Side-chain replacements in a nanobody against YdaF

The starting design was a 117-residue nanobody (VHH) modelled against YdaF, a putative ribosomal N-acetyltransferase from Gammaproteobacteria. Every structure and binding outcome here was computed, and nothing was measured.

Target: MSVEISLLSVSDVTELLAFELENRGWFEQFVEPRGDDFYTPDSVKAQILEFLLLHRCGEMYPMLIRDQHGNICGRINIHRINREKKSGELGYRVGQSFVSKGIASQAVEKFMAFLASESALDSVTAYVLTGNTGSEKVLQKNGFNKVDNIINYSSLHGELRDAVKYVRGLI

Starting design: QVQLQESGGGLVEAGGSLRLSCLGSGLLGIVETMGWFRQAPGKEREFVASIPLDSGTTNYADSVKGRFTISRDNAKNTVYLQMSSLKPEDTAVYYCAGLTTTGEVVWGQGTQVTVSS

In silico complex, binder last:
């Protein structure tokens, strides 16, 4: 199974909304809920426009993951770019019906190659909540190395969660 | 062509309020979304807030949520940033920016906001 990654577009609003709504319960197991107001065409369009503005300002790479049939499988991003250090933070999510280490791993592989050729970044960081062995395997397979444990990294459903920090060089 | 001009910056005590304005010319049909960014001396520029010109749906950086409000008046070609509960760390030059339908960003010249303790 092959994947394609592409920059987010305003033309994606309807399809992206459907994807996010279909997978809402799945994603909320791993990240803080966005709230009911997000799940409208206007809010999804507003996020796309915000991310494209950030992208043009050198602060984000907001990408979609599509399968060989053109279906949205997930999202993959670089955010929190530090221009002085030439580093950025990787994040991704894959829809429940597309849960396969092959899809996420391929998307990360292609994205790292894209960043090495098309960006000024020297390195990529990623954070994985403690216990998420699937994401850790995806990162390790793609050349990321564990560099730290972060206590109380984020809040989920009112509880603080630890994370593992990973880093990969692009050169 | 789109031109942007900020105003409303100044010196304010911590806990105070300011309202920034971004007057644009040539926005209709050309600019899809407007945003505010800020840059403190010696720091990287950072995103503050954004608003599409065809809807009222707003987005904020976590550091300003609940304190800042972005809004627009399309009839006046103006985007506002209402800043409340200001802190010394909000001190920066504030810039408005517009994302065009062709994917380009247009910047204003900036307005200084200084928050004294």
């Amino acid at each position: 199974m092959s994947v394609e990654i592409s920059l987010l577009s305003v033309s994606d609003v309807t399809e992206l909304l459907a994807f996010e709504l279909e997978n809402r319960g799945w994603f909320e197991q791993f990240v803080e809920p966005r709230g009911d107001d997000f799940y409208t065409p206007d809010s999804v369009k507003a996020q796309i426009l915000e991310f494209l503005l950030l992208h043009r300002c050198g602060e984000m790479y907001p990408m979609l993951i599509r399968d060989q049939h053109g279906n949205i499988c997930g999202r993959i991003n670089i955010h929190r770019i530090n221009r002085e250090k030439k580093s950025g933070e990787l994040g991704y999510r894959v829809g429940q019906s597309f849960v396969s280490k092959g899809i996420a791993s391929q998307a990360v592989e292609k994205f790292m190659a894209f960043l090495a050729s098309e960006s000024a970044l020297d390195s990529v960081t990623a954070y994985v909540l403690t216990g998420n062995t699937g994401s850790e395997k995806v990162l390790q397979k793609n050349g990321f190395n564990k560099v730290d444990n972060i206590i109380n990294y984020s809040s989920l459903h009112g509880e603080l969660r630890d994370a593992v920090k990973y880093v990969r060089g692009l050169i | 062509q789109v031109q942007l001009q900020e105003s409303g910056g100044g010196l304010v005590e911590a806990g105070g309020s300011l309202r920034l304005s971004c007057l644009g010319s040539g926005l209709l049909g050309i600019v899809e979304t407007m945003g505010w960014f800020r840059q403190a001396p010696g720091k990287e520029r950072e995103f503050v807030a954004s608003i599409p010109l065809d809807s009222g749906t707003t987005n904020y950086a976590d550091s300003v949520k609940g304190r800042f409000t972005i809004s627009r008046d399309n009839a006046k070609n103006t985007v506002y940033l209402q800043m409340s509960s200001l802190k010394p760390e909000d001190t920066a030059v504030y810039y408005c920016a517009g994302l065009t339908t062709t994917g380009e960003v247009v910047w204003g010249q900036g307005t200084q906001v200084t928050v004294s303790s």

Residues are numbered sequentially along each chain, not by an antibody scheme. The binder lay along the target's helical stretch from Asp42 to Cys57. CDR2 covered the early turns, CDR1 met target Leu49, and CDR3 lay against target Leu52, Leu53 and Arg56. Framework residues Phe37, Phe47 and Trp107 together covered target Glu50, Leu53, Leu54 and Cys57, while binder Glu44 and Arg45 formed salt bridges with Arg83 and Glu59 in the target's loops.

1. Asparagine in place of Thr57, with leucine in place of Asn59, both in CDR2, weakened predicted binding. Thr57 had rested against target Asp42, Ser43 and Ala46; asparagine kept the first, hydrogen-bonded to the second and left the third. Leu59 reached target Ala46 but set a nonpolar group against target Glu50, possibly a poor substitute for an amide. The starting design remained the current lead.

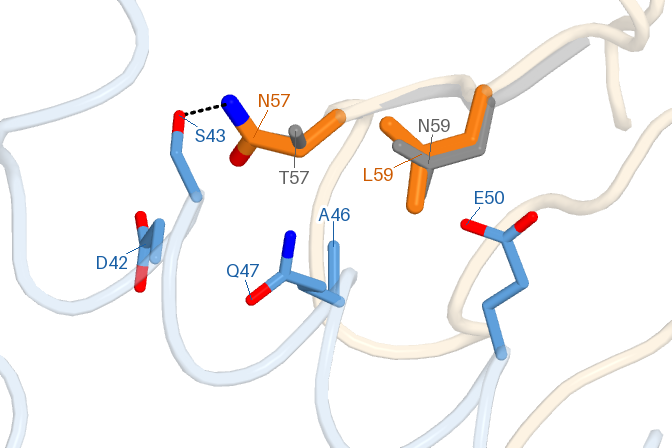
Asparagine in place of Thr57 and leucine in place of Asn59 near target Asp42, Ser43, Ala46 and Glu50, with old side chains gray, new ones orange and target residues blue. Dashes in these pictures mark polar contacts in a single prediction; some don't hold up in repeat predictions, and the text doesn't count them.

2. In the variant with valine in place of Gly35 (CDR1) and arginine in place of Ser55 (CDR2), the binder's modelled hold was far weaker. Gly35 had only grazed target Leu53, and Ser55 target Asp42. The variant could not be placed reliably, so there were no new contacts to read. Either larger side chain may have crowded the interface, and neither was kept.

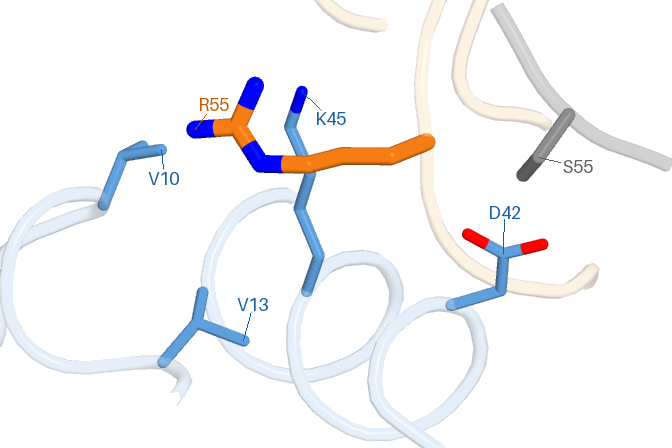
Arginine in place of Ser55, overlaid on the earlier design's pose, near target Val10, Val13, Asp42 and Lys45.

3. With leucines in place of Glu32 and Thr33 in CDR1, the binder was expected to bind more avidly. Both positions still met target Leu49, and Leu33 also reached target Leu53. Binder Leu99 gained a contact with target Leu49 as binder Pro52 lost one, and binder Val105 left target Cys57. Nonpolar side chains probably suited this leucine patch better than a carboxylate and a hydroxyl, which are costly to strip of water. This variant became the current lead.

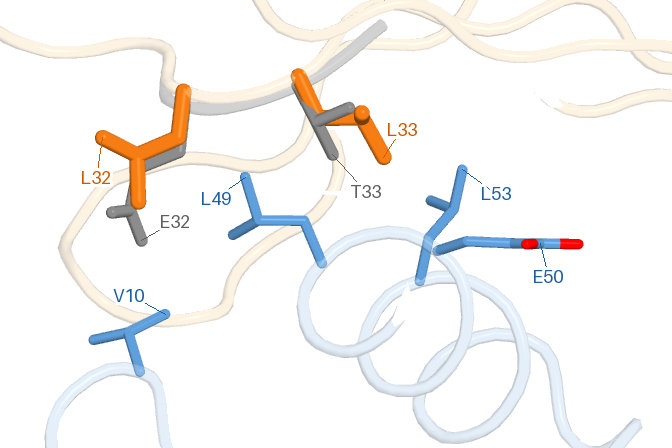
Leucines in place of Glu32 and Thr33 near target Leu49, Glu50 and Leu53.

4. Valine in place of Thr57 (CDR2), with leucine in place of Gly103 (CDR3), strengthened predicted binding. In the current lead, Thr57 touched target Ser43 and Ala46; valine, similar in shape but nonpolar, also touched target Asp42. Position 103 kept its backbone hydrogen bond to target Arg56. Closer packing or a less flexible CDR3 could have contributed, though the two were not separated. Both replacements were carried forward.

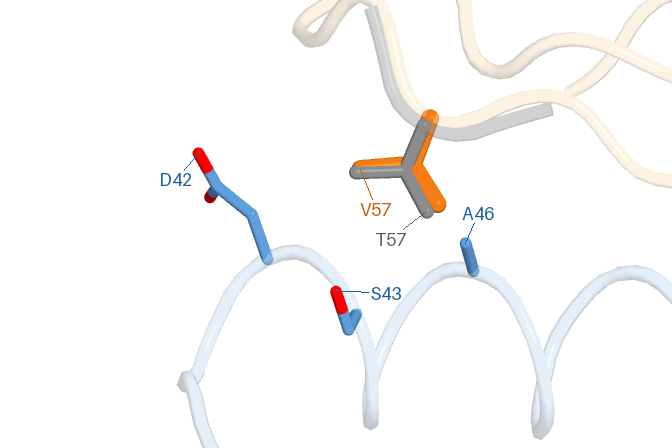
Valine in place of Thr57 near target Asp42, Ser43 and Ala46.

5. In the variant with isoleucine in place of Met34 (CDR1) and alanine in place of Pro52 (CDR2), the computed hold was stronger. Position 34 had no lasting target contact in either form, and alanine sat against target Ala46 as proline had. The gains lay elsewhere: binder Leu33 met target Glu50, while target Glu59 gained packing from binder Phe37 and regained its salt bridge with binder Arg45. This suggested a small resettling of the binder. Both replacements joined the current lead.

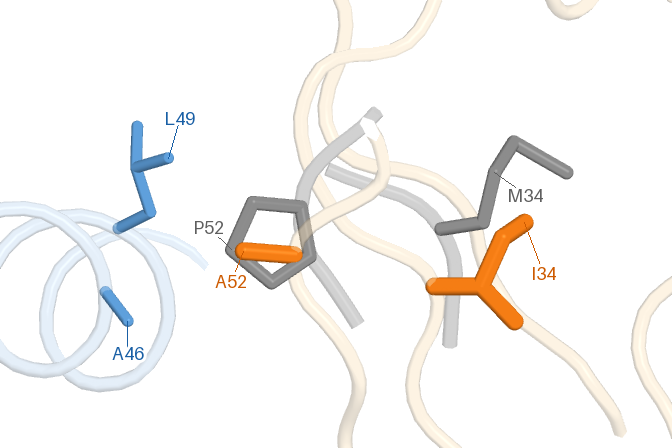
Alanine in place of Pro52 and isoleucine in place of Met34, with target Ala46 and Leu49.

6. With valine in place of Ile34 (CDR1) and glutamate in place of Asp54 (CDR2), the binder was predicted to bind much as before. Position 34 stayed out of the interface. The longer acid lost Asp54's salt bridge to target Lys45, hinting that this pairing was worth little, as is common for charges exposed to water. The current lead was retained.

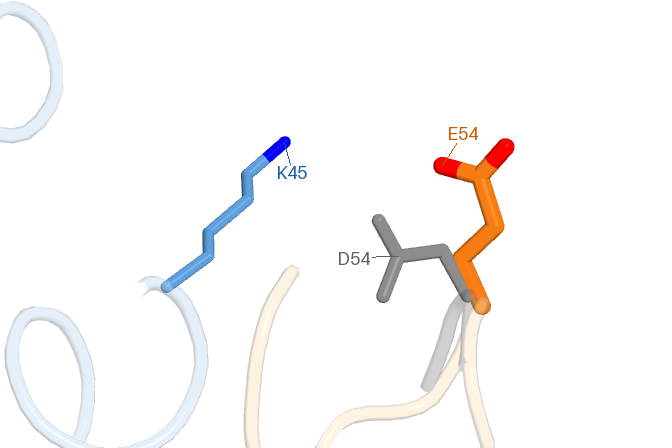
Glutamate in place of Asp54, with target Lys45.

7. Isoleucine in place of Val31 (CDR1), with glutamate in place of Thr101 (CDR3), left predicted binding essentially unchanged. Neither position held a consistent target contact before or after. Binder Ser50 stopped packing against target Glu50, at no evident cost. Neither replacement was adopted.

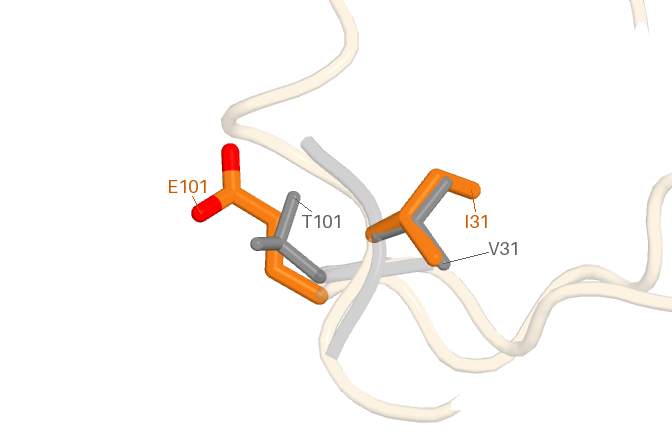
Isoleucine in place of Val31 and glutamate in place of Thr101, with no target residue near enough to draw.

8. In the variant with phenylalanine in place of Leu28 (CDR1) and aspartate in place of Glu104 (CDR3), the modelled hold was about the same. Neither residue at 28 engaged the target. Glu104 had merely brushed target Arg56, whereas aspartate formed a salt bridge with it, apparently to little benefit. The current lead stood.

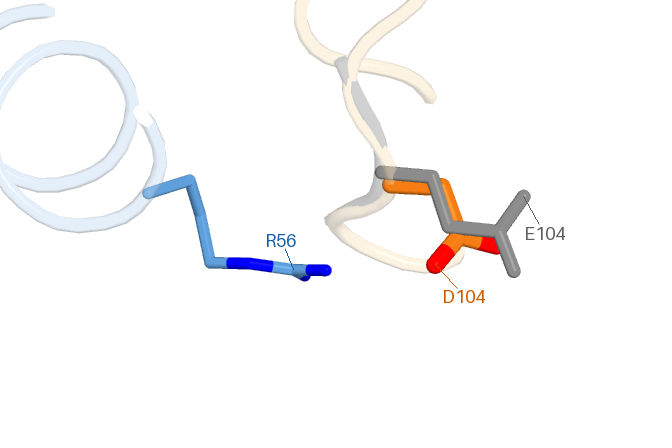
Aspartate in place of Glu104 near target Arg56.

9. With lysine in place of Ser50 (CDR2) and methionine in place of Leu99 (CDR3), the binder was expected to bind far less avidly. Ser50 had hydrogen-bonded to target Glu50; lysine made a salt bridge there and a hydrogen bond to the backbone of target Ala46. Methionine kept leucine's contacts with target Leu49, Leu52 and Leu53. Binder Leu103 also gained target Leu52, and binder Glu104 paired with target Arg56, so the contacts did not explain the loss. Confining a long, charged side chain in serine's space may have been costly, but methionine could also have been responsible. The variant was dropped.

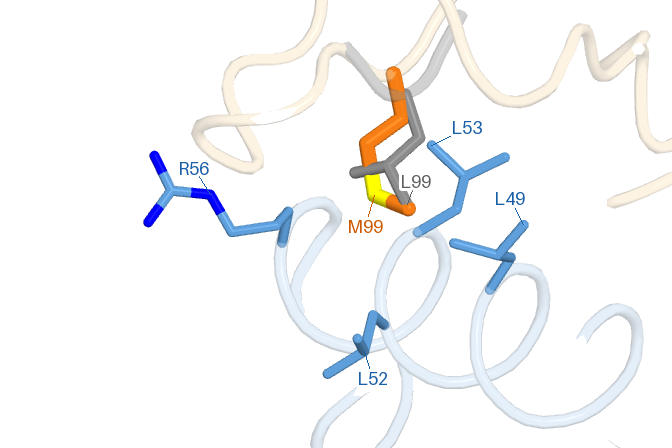
Methionine in place of Leu99 near target Leu49, Leu52, Leu53 and Arg56.

10. Methionine in place of the binder's Leu53, with glycine in place of Asp54, both in CDR2, left computed binding about level. Binder position 53 made no persistent contact either way. Glycine removed the salt bridge to target Lys45, which again appeared dispensable. The current lead did not change.

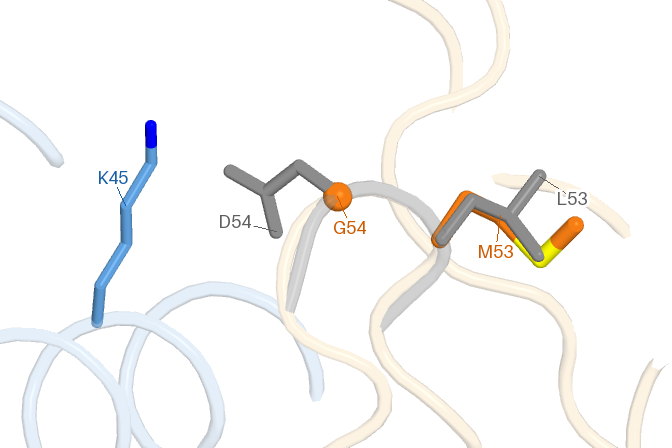
Glycine in place of Asp54 and methionine in place of binder Leu53, with target Lys45.

11. In the variant with isoleucine in place of Val31 (CDR1) and threonine in place of Val57 (CDR2), the predicted hold was roughly unchanged. Position 31 still did not engage the target, and threonine kept target Ala46 while losing target Asp42 and Ser43. That this reversal was tolerated suggested Leu103 had mattered in variant 4, although the other differences left this uncertain. Val31 and Val57 were retained.

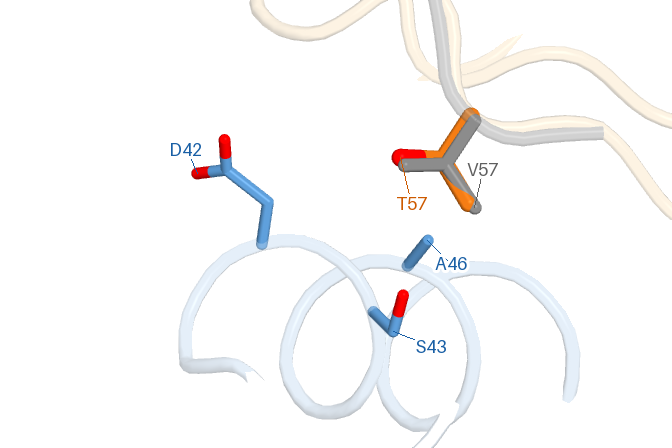
Threonine in place of Val57 near target Asp42, Ser43 and Ala46.

12. With serine in place of Gly35 (CDR1) and arginine in place of Ser50 (CDR2), the binder was predicted to bind less avidly. Ser35, like glycine, only skimmed target Leu53. Arg50 exchanged the hydrogen bond to target Glu50 for a salt bridge and touched target Ala46. Elsewhere, binder Leu33 lost target Leu53, binder Phe37 lost target Glu59, and binder Glu44 lost its hydrogen bond to the backbone of target Arg83. As in variant 9, a long cation at 50 may have fitted poorly despite the complementary charge, though neither variant isolated it. The pair was discarded.

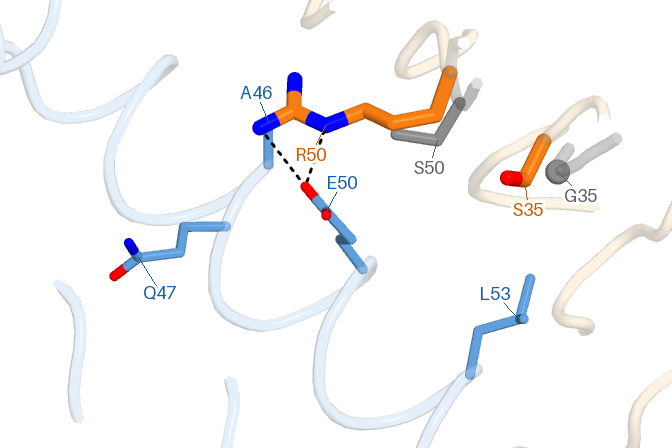
Arginine in place of Ser50 and serine in place of Gly35 near target Ala46, Gln47, Glu50 and Leu53.

13. Isoleucine in place of Leu33 (CDR1), with serine in place of Thr102 (CDR3), made little difference to modelled binding. Isoleucine preserved the contacts with target Leu49, Glu50 and Leu53, suggesting that either isomer fitted, although binder Leu99 lost touch with target Leu49. Position 102 remained outside the interface. The current lead was kept.

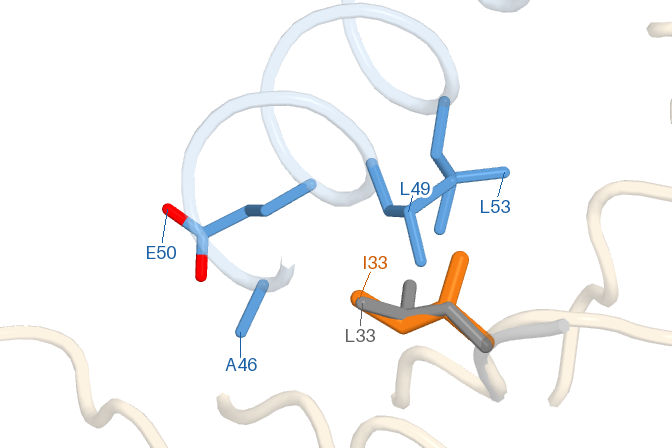
Isoleucine in place of Leu33 near target Ala46, Leu49, Glu50 and Leu53.

14. In the variant with aspartate in place of Ala52 and glycine in place of Asp54, both in CDR2, the computed hold was much the same. Aspartate lay against target Ala46 as alanine had, and the salt bridge to target Lys45 once more vanished without apparent penalty. Neither replacement was carried forward.

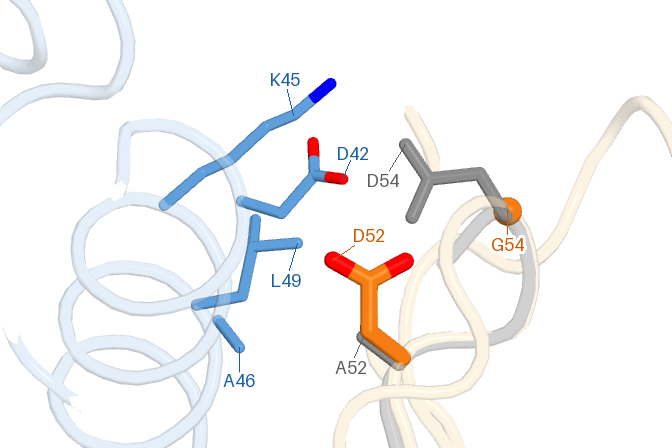
Aspartate in place of Ala52 and glycine in place of Asp54, with target Asp42, Lys45, Ala46 and Leu49.

15. With phenylalanine in place of Leu33 (CDR1) and glutamate in place of Ser55 (CDR2), the binder was expected to bind less avidly. The ring kept leucine's contacts with target Leu49, Glu50 and Leu53. Glu55 gained a salt bridge to target Lys45 but put negative charge beside target Asp42, where neutral serine had rested. Binder Phe37, Glu44 and Phe47 lost their packing against target Glu59, Asn82 and Leu54, respectively. Ring bulk or charge repulsion may have shifted the binder, and the variant was set aside.

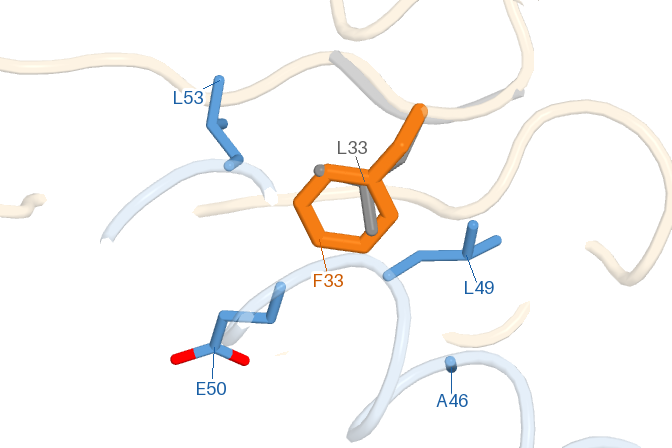
Phenylalanine in place of Leu33 near target Ala46, Leu49, Glu50 and Leu53.

The best design overall was variant 5, carrying Leu32, Leu33, Ile34, Ala52, Val57 and Leu103. It was predicted to bind far better than the starting design, with a confidently modelled interface.

Final design: QVQLQESGGGLVEAGGSLRLSCLGSGLLGIVLLIGWFRQAPGKEREFVASIALDSGVTNYADSVKGRFTISRDNAKNTVYLQMSSLKPEDTAVYYCAGLTTTLEVVWGQGTQVTVSS

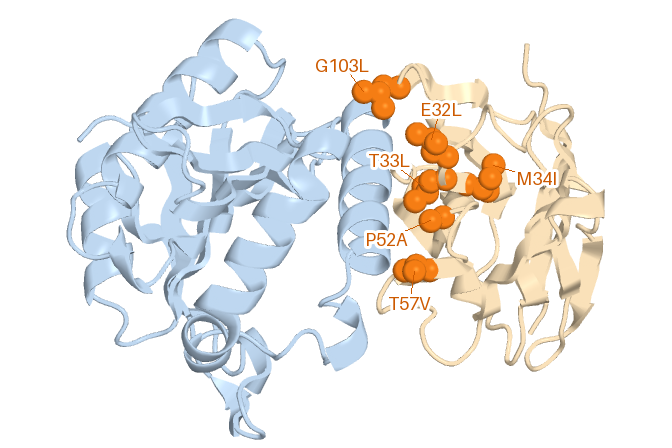
The final complex, with the target pale blue, the binder pale orange and side chains that differ from the start as orange spheres.

The predictions favored a nonpolar face over the target's Leu49, Leu52, Leu53 and Leu54. The binder supplied it with leucine at 32, leucine or isoleucine at 33, aliphatic Leu99 and Val105, and aromatic Phe37 and Phe47. Neutral, polar Ser50 and Asn59 hydrogen-bonded to target Glu50, compact side chains at 52 and 57 covered target Ala46, and the backbone of Leu103 held target Arg56. Framework Glu44 and Arg45 engaged the target's loops, while salt bridges to target Lys45 and Arg56 seemed optional. Although each was tested only alongside another replacement, the predictions argued against long cations at binder position 50, anything larger than glycine at 35, long charged side chains at 55 and an aromatic ring at 33.